Reshaping a small helical binder for a DUF3237 protein

The surface this binder covers is a stretch of beta strands, edged by loops, on a DUF3237 family protein from Nitrososphaerota. It mixes aromatic and aliphatic side chains with threonines, charged residues and exposed backbone. The binder is an 82-residue miniprotein with four helices.

The target sequence, which may be one domain of the protein, is: MGLGEKLFEEAGKITAFKVIKVHPFEGTTTEVTFRSDIRGIGRFPNGKNVASGTMTKYPHGIIDAAWQGTLTTEHGEEFMWWGHEKSGVLKDGKIRGLNIVTGFTNSENLSWMNKLIIVVELAASVYSDEFCATAYEWSIAAG

The starting binder is: DDDDDDDDDLTPEEREARRQKRAIKAEMRGLIRELKAEGIRTFEDVVQALAEVVNESSLRLQRAFLLVLDYDDLRELYEEVR

Predicted complex (target, then binder):
């Protein structure tokens, strides 16, 4: 089974990097923060996202990152989320990849979100602090 | 010198990215030269000191250190500077 309904579009900005480690095999690791705006599609809410994570760039341009964040909806509800990113750097400095996200909320109105597996297709550049993304539900049902 | 590269295989965006990488390398080369002039001797110590300098610098330079350069780039720059 594969990508399902589109959940949101995201426009974000990296707000900090901090180099933690530089290693020939383990890669270069940084602590990273970002903020973003979420435009919900269908029943997914609009909101603002704040996140932090650890990003490692390996030799040959492969990037792993582990993210945690909080989406605060325009109605003040919170969805706490965790993500794992795999991406790569292209010749033109573009970054393309996926972030796989799950999360949790105490909101009754948003309790359906507790069951989501969210696939975030990201687009960024090594030369810009801005990024954008489009997110989809991944169907758990066998395809 | 990157002037002998064949640009015909590259899109305009790829050529611009290469120009930006060259500029970043030149900036890093300058920092490495300063660190060596201060008496920091080994590649490993220079890289550690460079990371500390970068962490006190702009977001652009921090991003460049992580995303644009790799370990081999840093070693080449270190070996070029005397």
């Amino acid at each position: 089974m594969g990508l399902g309904e589109k959940l949101f579009e995201e426009a974000g900005k990296i707000t900090a990097f901090k180099v933690i480690k530089v290693h020939p095999f383990e890669g270069t690791t940084t602590e990273v923060t970002f903020r973003s705006d979420i435009r919900g599609i269908g029943r997914f809410p609009n909101g603002k996202n704040v996140a932090s994570g650890t990003m490692t760039k390996y030799p040959h341009g492969i990037i792993d990152a582990a993210w945690q964040g909080t989406l605060t909806t325009e109605h003040g509800e919170e969805f706490m989320w965790w993500g794992h990113e795999k991406s790569g750097v292209l010749k033109d400095g573009k970054i393309r990849g996926l972030n796989i996200v799950t999360g949790f909320t105490n909101s009754e109105n948003l309790s359906w979100m507790n069951k989501l597996i969210i696939v975030v297709e990201l687009a960024a550049s090594v030369y810009s602090d801005e990024f954008c993304a489009t997110a989809y539900e991944w169907s758990i049902a066998a395809g | 010198d990157d002037d002998d590269d064949d640009d015909d295989d590259l899109t305009p965006e790829e050529r611009e990215a290469r120009r930006q990488k060259r500029a970043i390398k030149a900036e890093m080369r300058g920092l490495i030269r300063e660190l060596k002039a201060e008496g920091i001797r080994t590649f490993e110590d220079v890289v550690q000191a460079l990371a500390e300098v970068v962490n006190e610098s702009s977001l652009r330079l921090q991003r460049a250190f992580l995303l644009v350069l790799d370990y081999d780039d840093l070693r080449e720059l270190y070996e070029e500077v005397r």

All structures and outcomes here come from computation, and none has been measured in an experiment. Each mutant is made from the best binder so far, the incumbent, and compared with it. Substitutions are always in the binder.

V53→A trims a valine on the binder's second helix that has no steady contact with the target. How should this mutant rank against the incumbent? Its predicted binding is about level. The alanine makes no steady contact either, so the interface probably has little use for the missing methyl groups. The starting design stays in place.

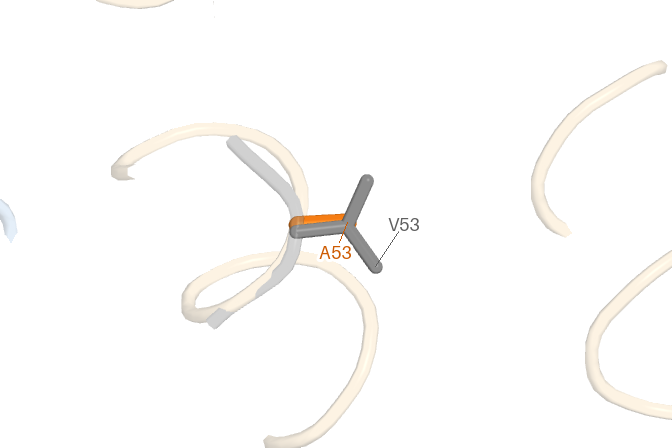
V53→A, with no target residue near enough to draw; in the close-ups the old side chain is gray, the new one orange and target residues blue. Only one of the repeated predictions is pictured each time, with dashes for its possible hydrogen bonds; the discussion ignores those that don't recur across predictions.

R63→I replaces an arginine on the third helix. It lies against the target's F17, V126, Y127 and S128, hydrogen bonds to the backbone of V126 and Y127, and forms a salt bridge with D129. What happens to complex formation? It is predicted to be disfavored, and the arginine stays. The mutant cannot be placed reliably on the target, so there are no new contacts to read. A short side chain that branches close to the backbone may lack the reach and flexibility this site needs.

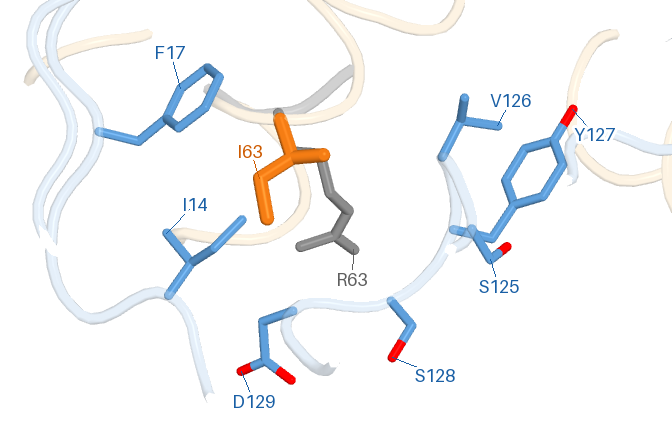
R63→I beside the target's I14, F17 and S125 to D129.

L74→P changes a fourth-helix leucine with no lasting target contact. Would dropping it from the panel mean missing a better binder? No, binding is predicted to decline, with no dependable model of the complex, so it is dropped. Proline lacks the amide hydrogen that a helix relies on. It may distort the helix that presents the binder's Y71 to the target's V22 and P24.

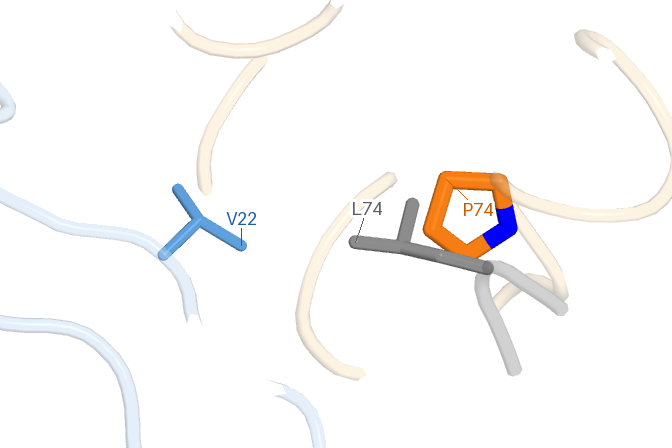
L74→P, with the target's V22.

N55→Q lengthens a second-helix asparagine that rests on the target's V19 and hydrogen bonds to its backbone. Is binding gained or reduced? Neither, by prediction, and the incumbent holds. Glutamine keeps that hydrogen bond, adds one to the backbone of the target's F17 and shifts its packing to K18, while the binder's L66 loses touch with the target's M55. Either neutral amide seems able to pair with this strand.

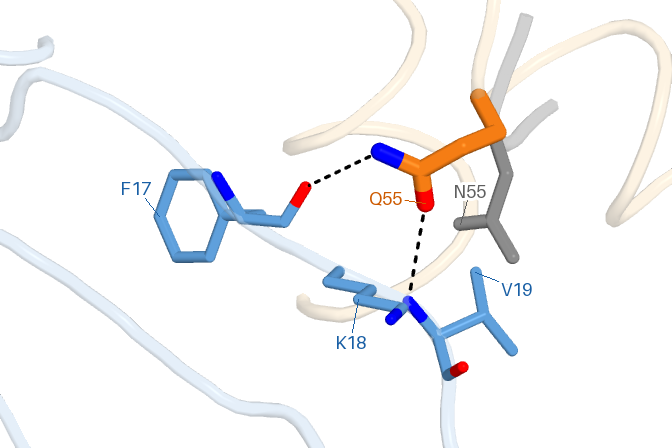
N55→Q along the target's F17, K18 and V19.

E14→D/R63→Y shortens a first-helix glutamate that touches the target's K91 and D92, and puts a ring in place of the arginine that spans the target's F17 and its V126 to D129 loop. How well should this mutant bind? Probably less well than before, according to the prediction, and neither change is kept. No clear binding arrangement emerges. Aspartate may fall short of its loop, or tyrosine may be too rigid for its site, but the effects cannot be separated.

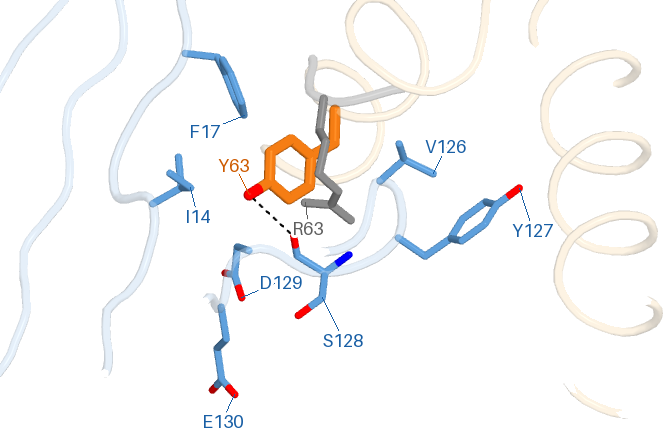
The R63→Y substitution among the target's I14, F17 and V126 to E130.

N55→W puts the largest side chain where the binder's asparagine meets the target's V19 and its backbone. Where does it rank? Far below the incumbent in predicted binding, so it is discarded. The model finds no convincing way to dock it. A bulky indole probably cannot fit against the strand or reproduce the hydrogen bonding available to asparagine and glutamine.

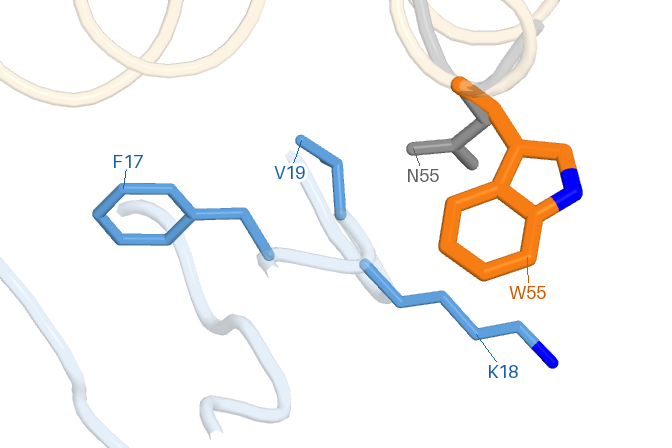
N55→W next to the target's F17, K18 and V19.

L66→H swaps a third-helix leucine that sits on the target's F17, T28, T30 and M55. What is the forecast for complex formation? It is predicted to be essentially unaffected, and leucine stays. Histidine retains the target's F17 and T30 but loses T28 and M55, and the binder's neighboring L67 now reaches F17. This partly polar patch apparently does not require a purely hydrophobic partner.

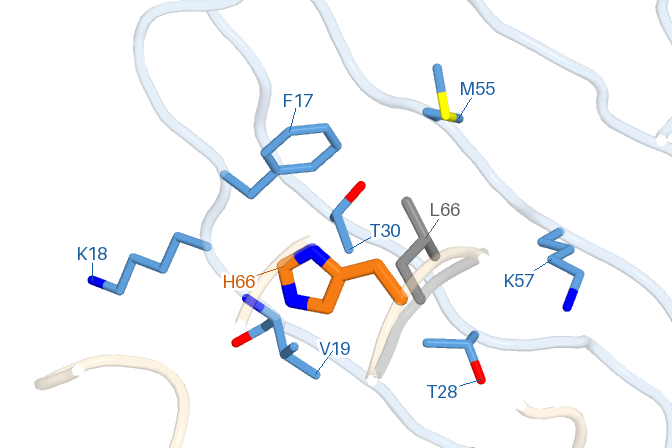
L66→H with the target's F17, T28, T30, M55 and K57.

L67→R alters the next binder residue, a leucine that leans on the target's V126 and hydrogen bonds through its own backbone to the target's K57. Would skipping this mutant cost us a better binder? No, its predicted binding is weaker, and it is set aside. Its position on the target is uncertain. A likely explanation is that arginine brings a positive charge into hydrophobic surroundings, close to a lysine that is already positive.

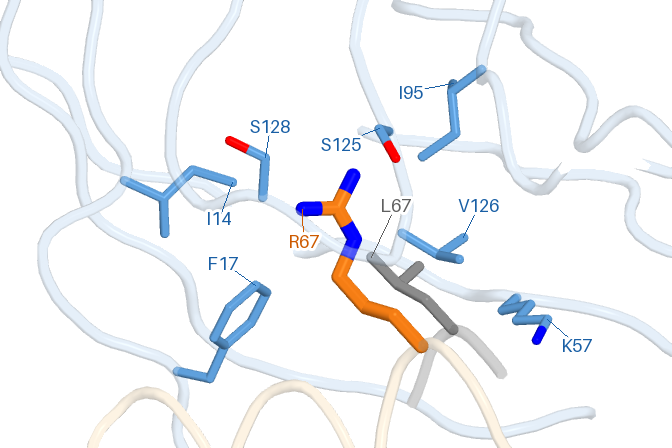
L67→R near the target's F17, K57, I95 and V126.

L59→D puts an acid in place of a third-helix leucine that contacts the target's A16, F17 and D129. Does binding rise or fall? It is predicted to fall, so the leucine remains. There is no trustworthy complex to inspect, but aspartate would offer less nonpolar surface to the target's A16 and F17 and could be repelled by D129.

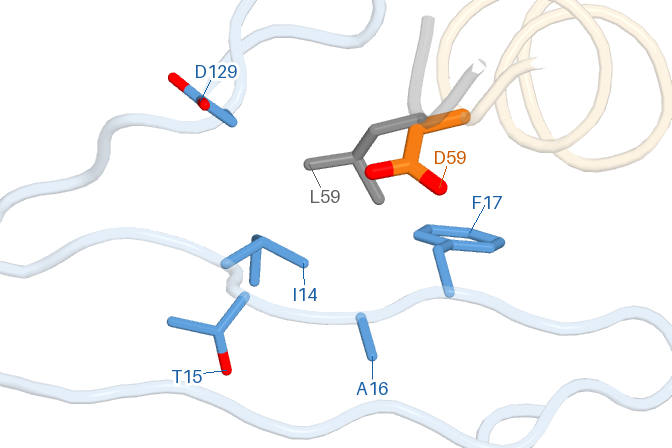
L59→D beside the target's I14, A16, F17 and D129.

N55→E gives a negative charge to the binder position that hydrogen bonds to the backbone of the target's V19. How does the binder fare afterward? It is expected to bind less well, with no settled placement, and the incumbent stands. Glutamate is nearly the shape of the tolerated glutamine, but its side chain cannot donate a hydrogen bond. That suggests the strand wants a donor here, and that the target's nearby K18 does not compensate.

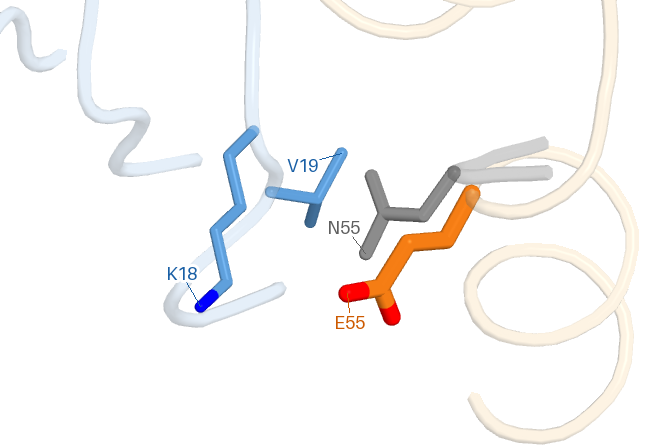
N55→E with the target's K18 and V19.

Q62→K replaces a third-helix glutamine that lies against the target's F17. Above, below or level with the incumbent? Level in predicted binding, so it is not adopted. Lysine still touches F17 and adds a hydrogen bond to its backbone, and the backbone of the binder's L66 bonds to the target's K57. Meanwhile the binder's R63 stops packing against the target's V126, and L66 leaves the target's M55. The gains and losses may simply cancel.

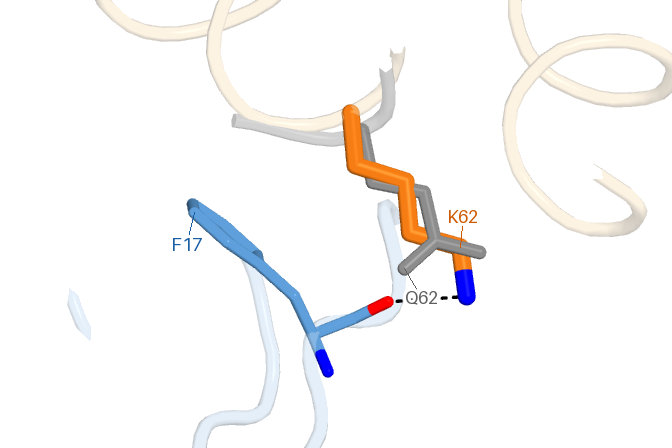
Q62→K against the target's F17.

Q62→S puts a much smaller residue at that same contact with the target's F17. What should this do to complex formation? It is predicted to be favored, and this mutant becomes the incumbent. Serine touches F17 and hydrogen bonds to its backbone. The binder's L66 gains contact with the target's K57 and its L67 with F17, although its A17 no longer packs against the target's Y127. Lysine also bonded to this backbone without a predicted benefit, so the bond alone is an unlikely explanation. Serine's small size may let the helix settle more snugly.

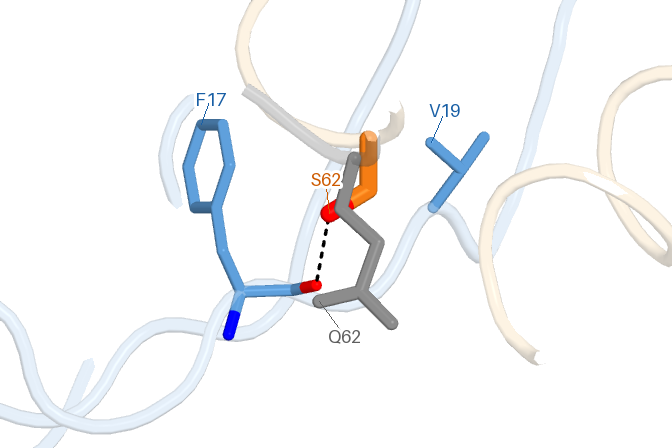
Q62→S with the target's F17 and V19.

A17→L/R63→Q is built on the new S62 design. The binder's A17, on the first helix, touches the target's D92 and bonds through its backbone to Y127, while the binder's R63 still engages the target's F17 and V126 to D129 loop. Would leaving this pair out mean missing a better binder? No, predicted binding drops, and both are left behind.

Leucine keeps the alanine's contacts and adds the target's G93. Glutamine touches the target's F17 and bonds to the backbone of S128, but gives up V126, Y127 and the salt bridge. Elsewhere, the target's Y127 trades the binder's V68 for E16, the binder's L67 moves from the target's F17 to I95, and the backbone of L66 bonds to the target's K57. The reshuffled packing may fit less well, though neither substitution can be blamed alone.

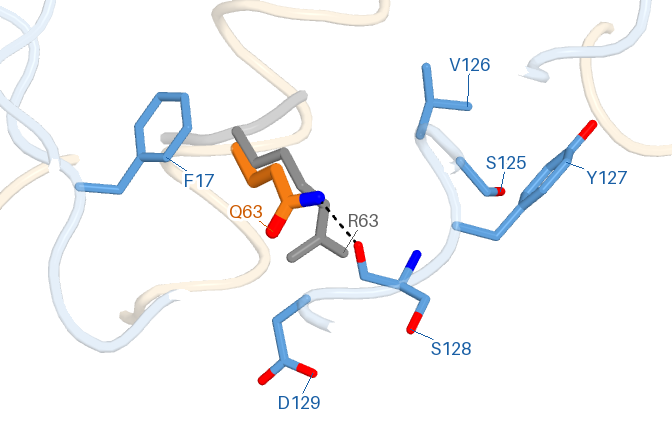
The R63→Q substitution near the target's F17 and S125 to D129.

Q20→R/R63→M changes a first-helix glutamine that rests on the target's Y127, together with the arginine that hydrogen bonds to the target's loop and pairs with D129. Is binding gained or reduced? Gained, the prediction says, and both substitutions join S62 in the new incumbent.

The binder's R20 stays on the target's Y127, where an arginine could interact well with the aromatic ring. Its M63 lies against the target's I14, F17 and D129, with none of the old polar bonds. The binder's L66 gains a backbone bond to the target's K57 and L67 reaches the target's I95, while Y71 loses a contact with the target's H23. Long, flexible methionine may fit where isoleucine cannot, but the credit belongs to the pair. In this combination, at least, the salt bridge appears dispensable.

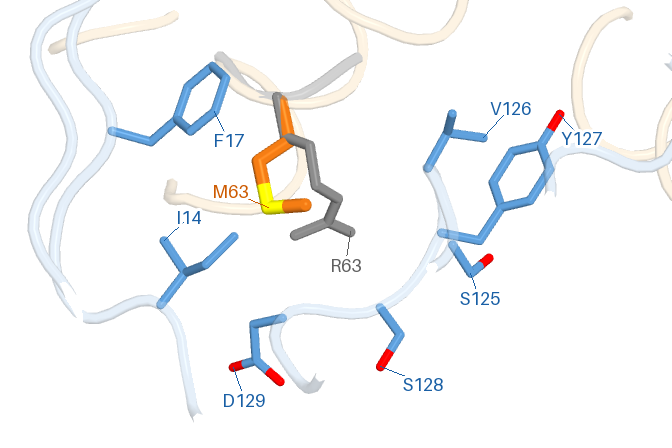
The R63→M substitution among the target's I14, F17 and S125 to D129.

E13→A removes a first-helix glutamate that only grazes the target's D92. How well does the result bind? Probably about as well as before, by prediction, so E13 stays. Alanine is just as marginal a contact. Any repulsion between the two acids was presumably too weak to matter.

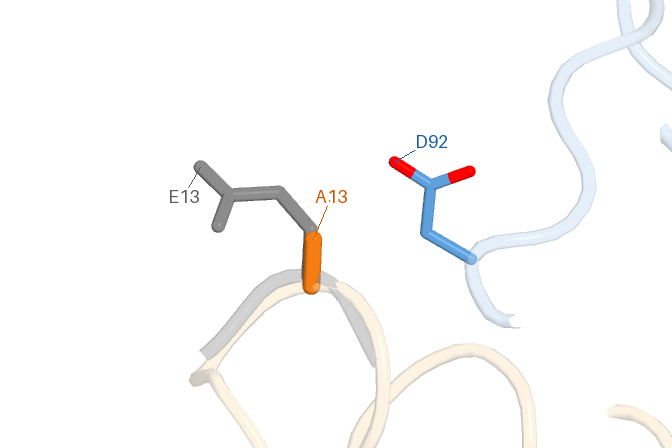
E13→A near the target's D92.

L66→T shrinks the leucine that now touches the target's F17, T28, T30, M55 and K57 and bonds to K57 through its backbone. How should it rank against the incumbent? Far above it in predicted binding, and it takes over. Threonine keeps the target's F17, T28 and T30 and the backbone bond, but no longer packs against M55 or K57.

Around it, the binder's L69 takes over from L67 in bonding to the target's K57, and L67 leaves the target's I95. The binder's I24 meets the target's Y127, and its Y71 regains the target's H23. A compact, partly polar residue may suit the target's threonines and let the binder seat better. The larger histidine brought no predicted gain in an earlier background, which fits that idea, though the contacts do not fully explain so large an effect.

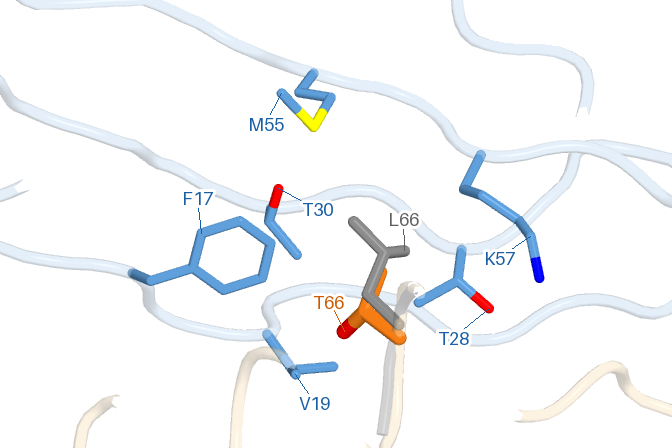
L66→T with the target's F17, T28, T30, M55 and K57.

R41→Y replaces an arginine in a binder loop that has no persistent contact with the target. What does it mean for complex formation? No real change is predicted, and the incumbent is retained. Tyrosine also stays clear of the target, which probably explains why so different a side chain matters so little.

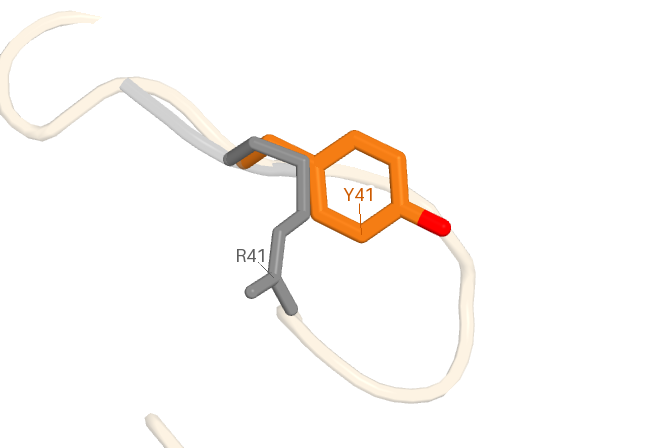
R41→Y, with no target residue close enough to show.

The best design overall carries Q20→R/Q62→S/R63→M/L66→T. It is predicted to bind far better than the starting design, and its interface is modelled with confidence.

Its sequence is: DDDDDDDDDLTPEEREARRRKRAIKAEMRGLIRELKAEGIRTFEDVVQALAEVVNESSLRLSMAFTLVLDYDDLRELYEEVR

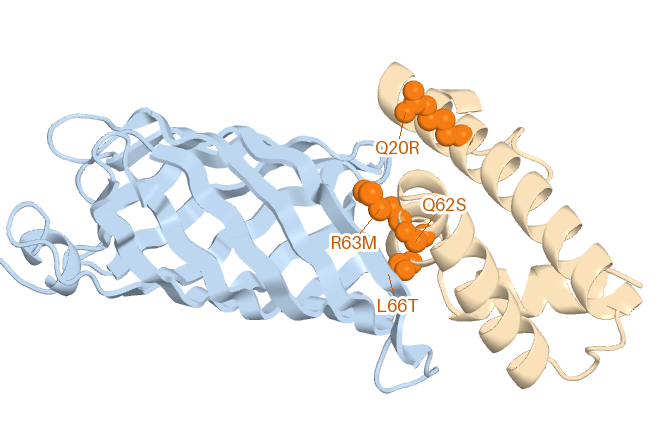
The whole final complex, with the target pale blue, the binder pale orange and the side chains that differ from the start as orange spheres.

For this target, the predictions favor a binder whose third helix fits closely around the target's F17. That means hydrophobic leucines at binder positions 59 and 67, a small hydrogen-bonding serine at 62 and a compact threonine at 66. Flexible methionine is favored at 63 when paired with arginine at 20, and position 55 wants a neutral amide for the backbone of the target's V19.

Around that center, the binder's R20, I24 and V68 meet the target's Y127, its F65 and Y71 cover the target's V22, and its E14 and A17 touch the target's D92. The target's K57 bonds to the binder's backbone and forms a salt bridge with the binder's D70. Most of these outer contacts were never tested individually.

The predictions argue against an acid at binder position 55 or 59, tryptophan at 55, isoleucine at 63, arginine at 67 and proline at 74, as well as the pairs E14→D/R63→Y and A17→L/R63→Q. The substitutions tried at 13, 41 and 53, on the fringe of the interface or away from it, are predicted to make little difference.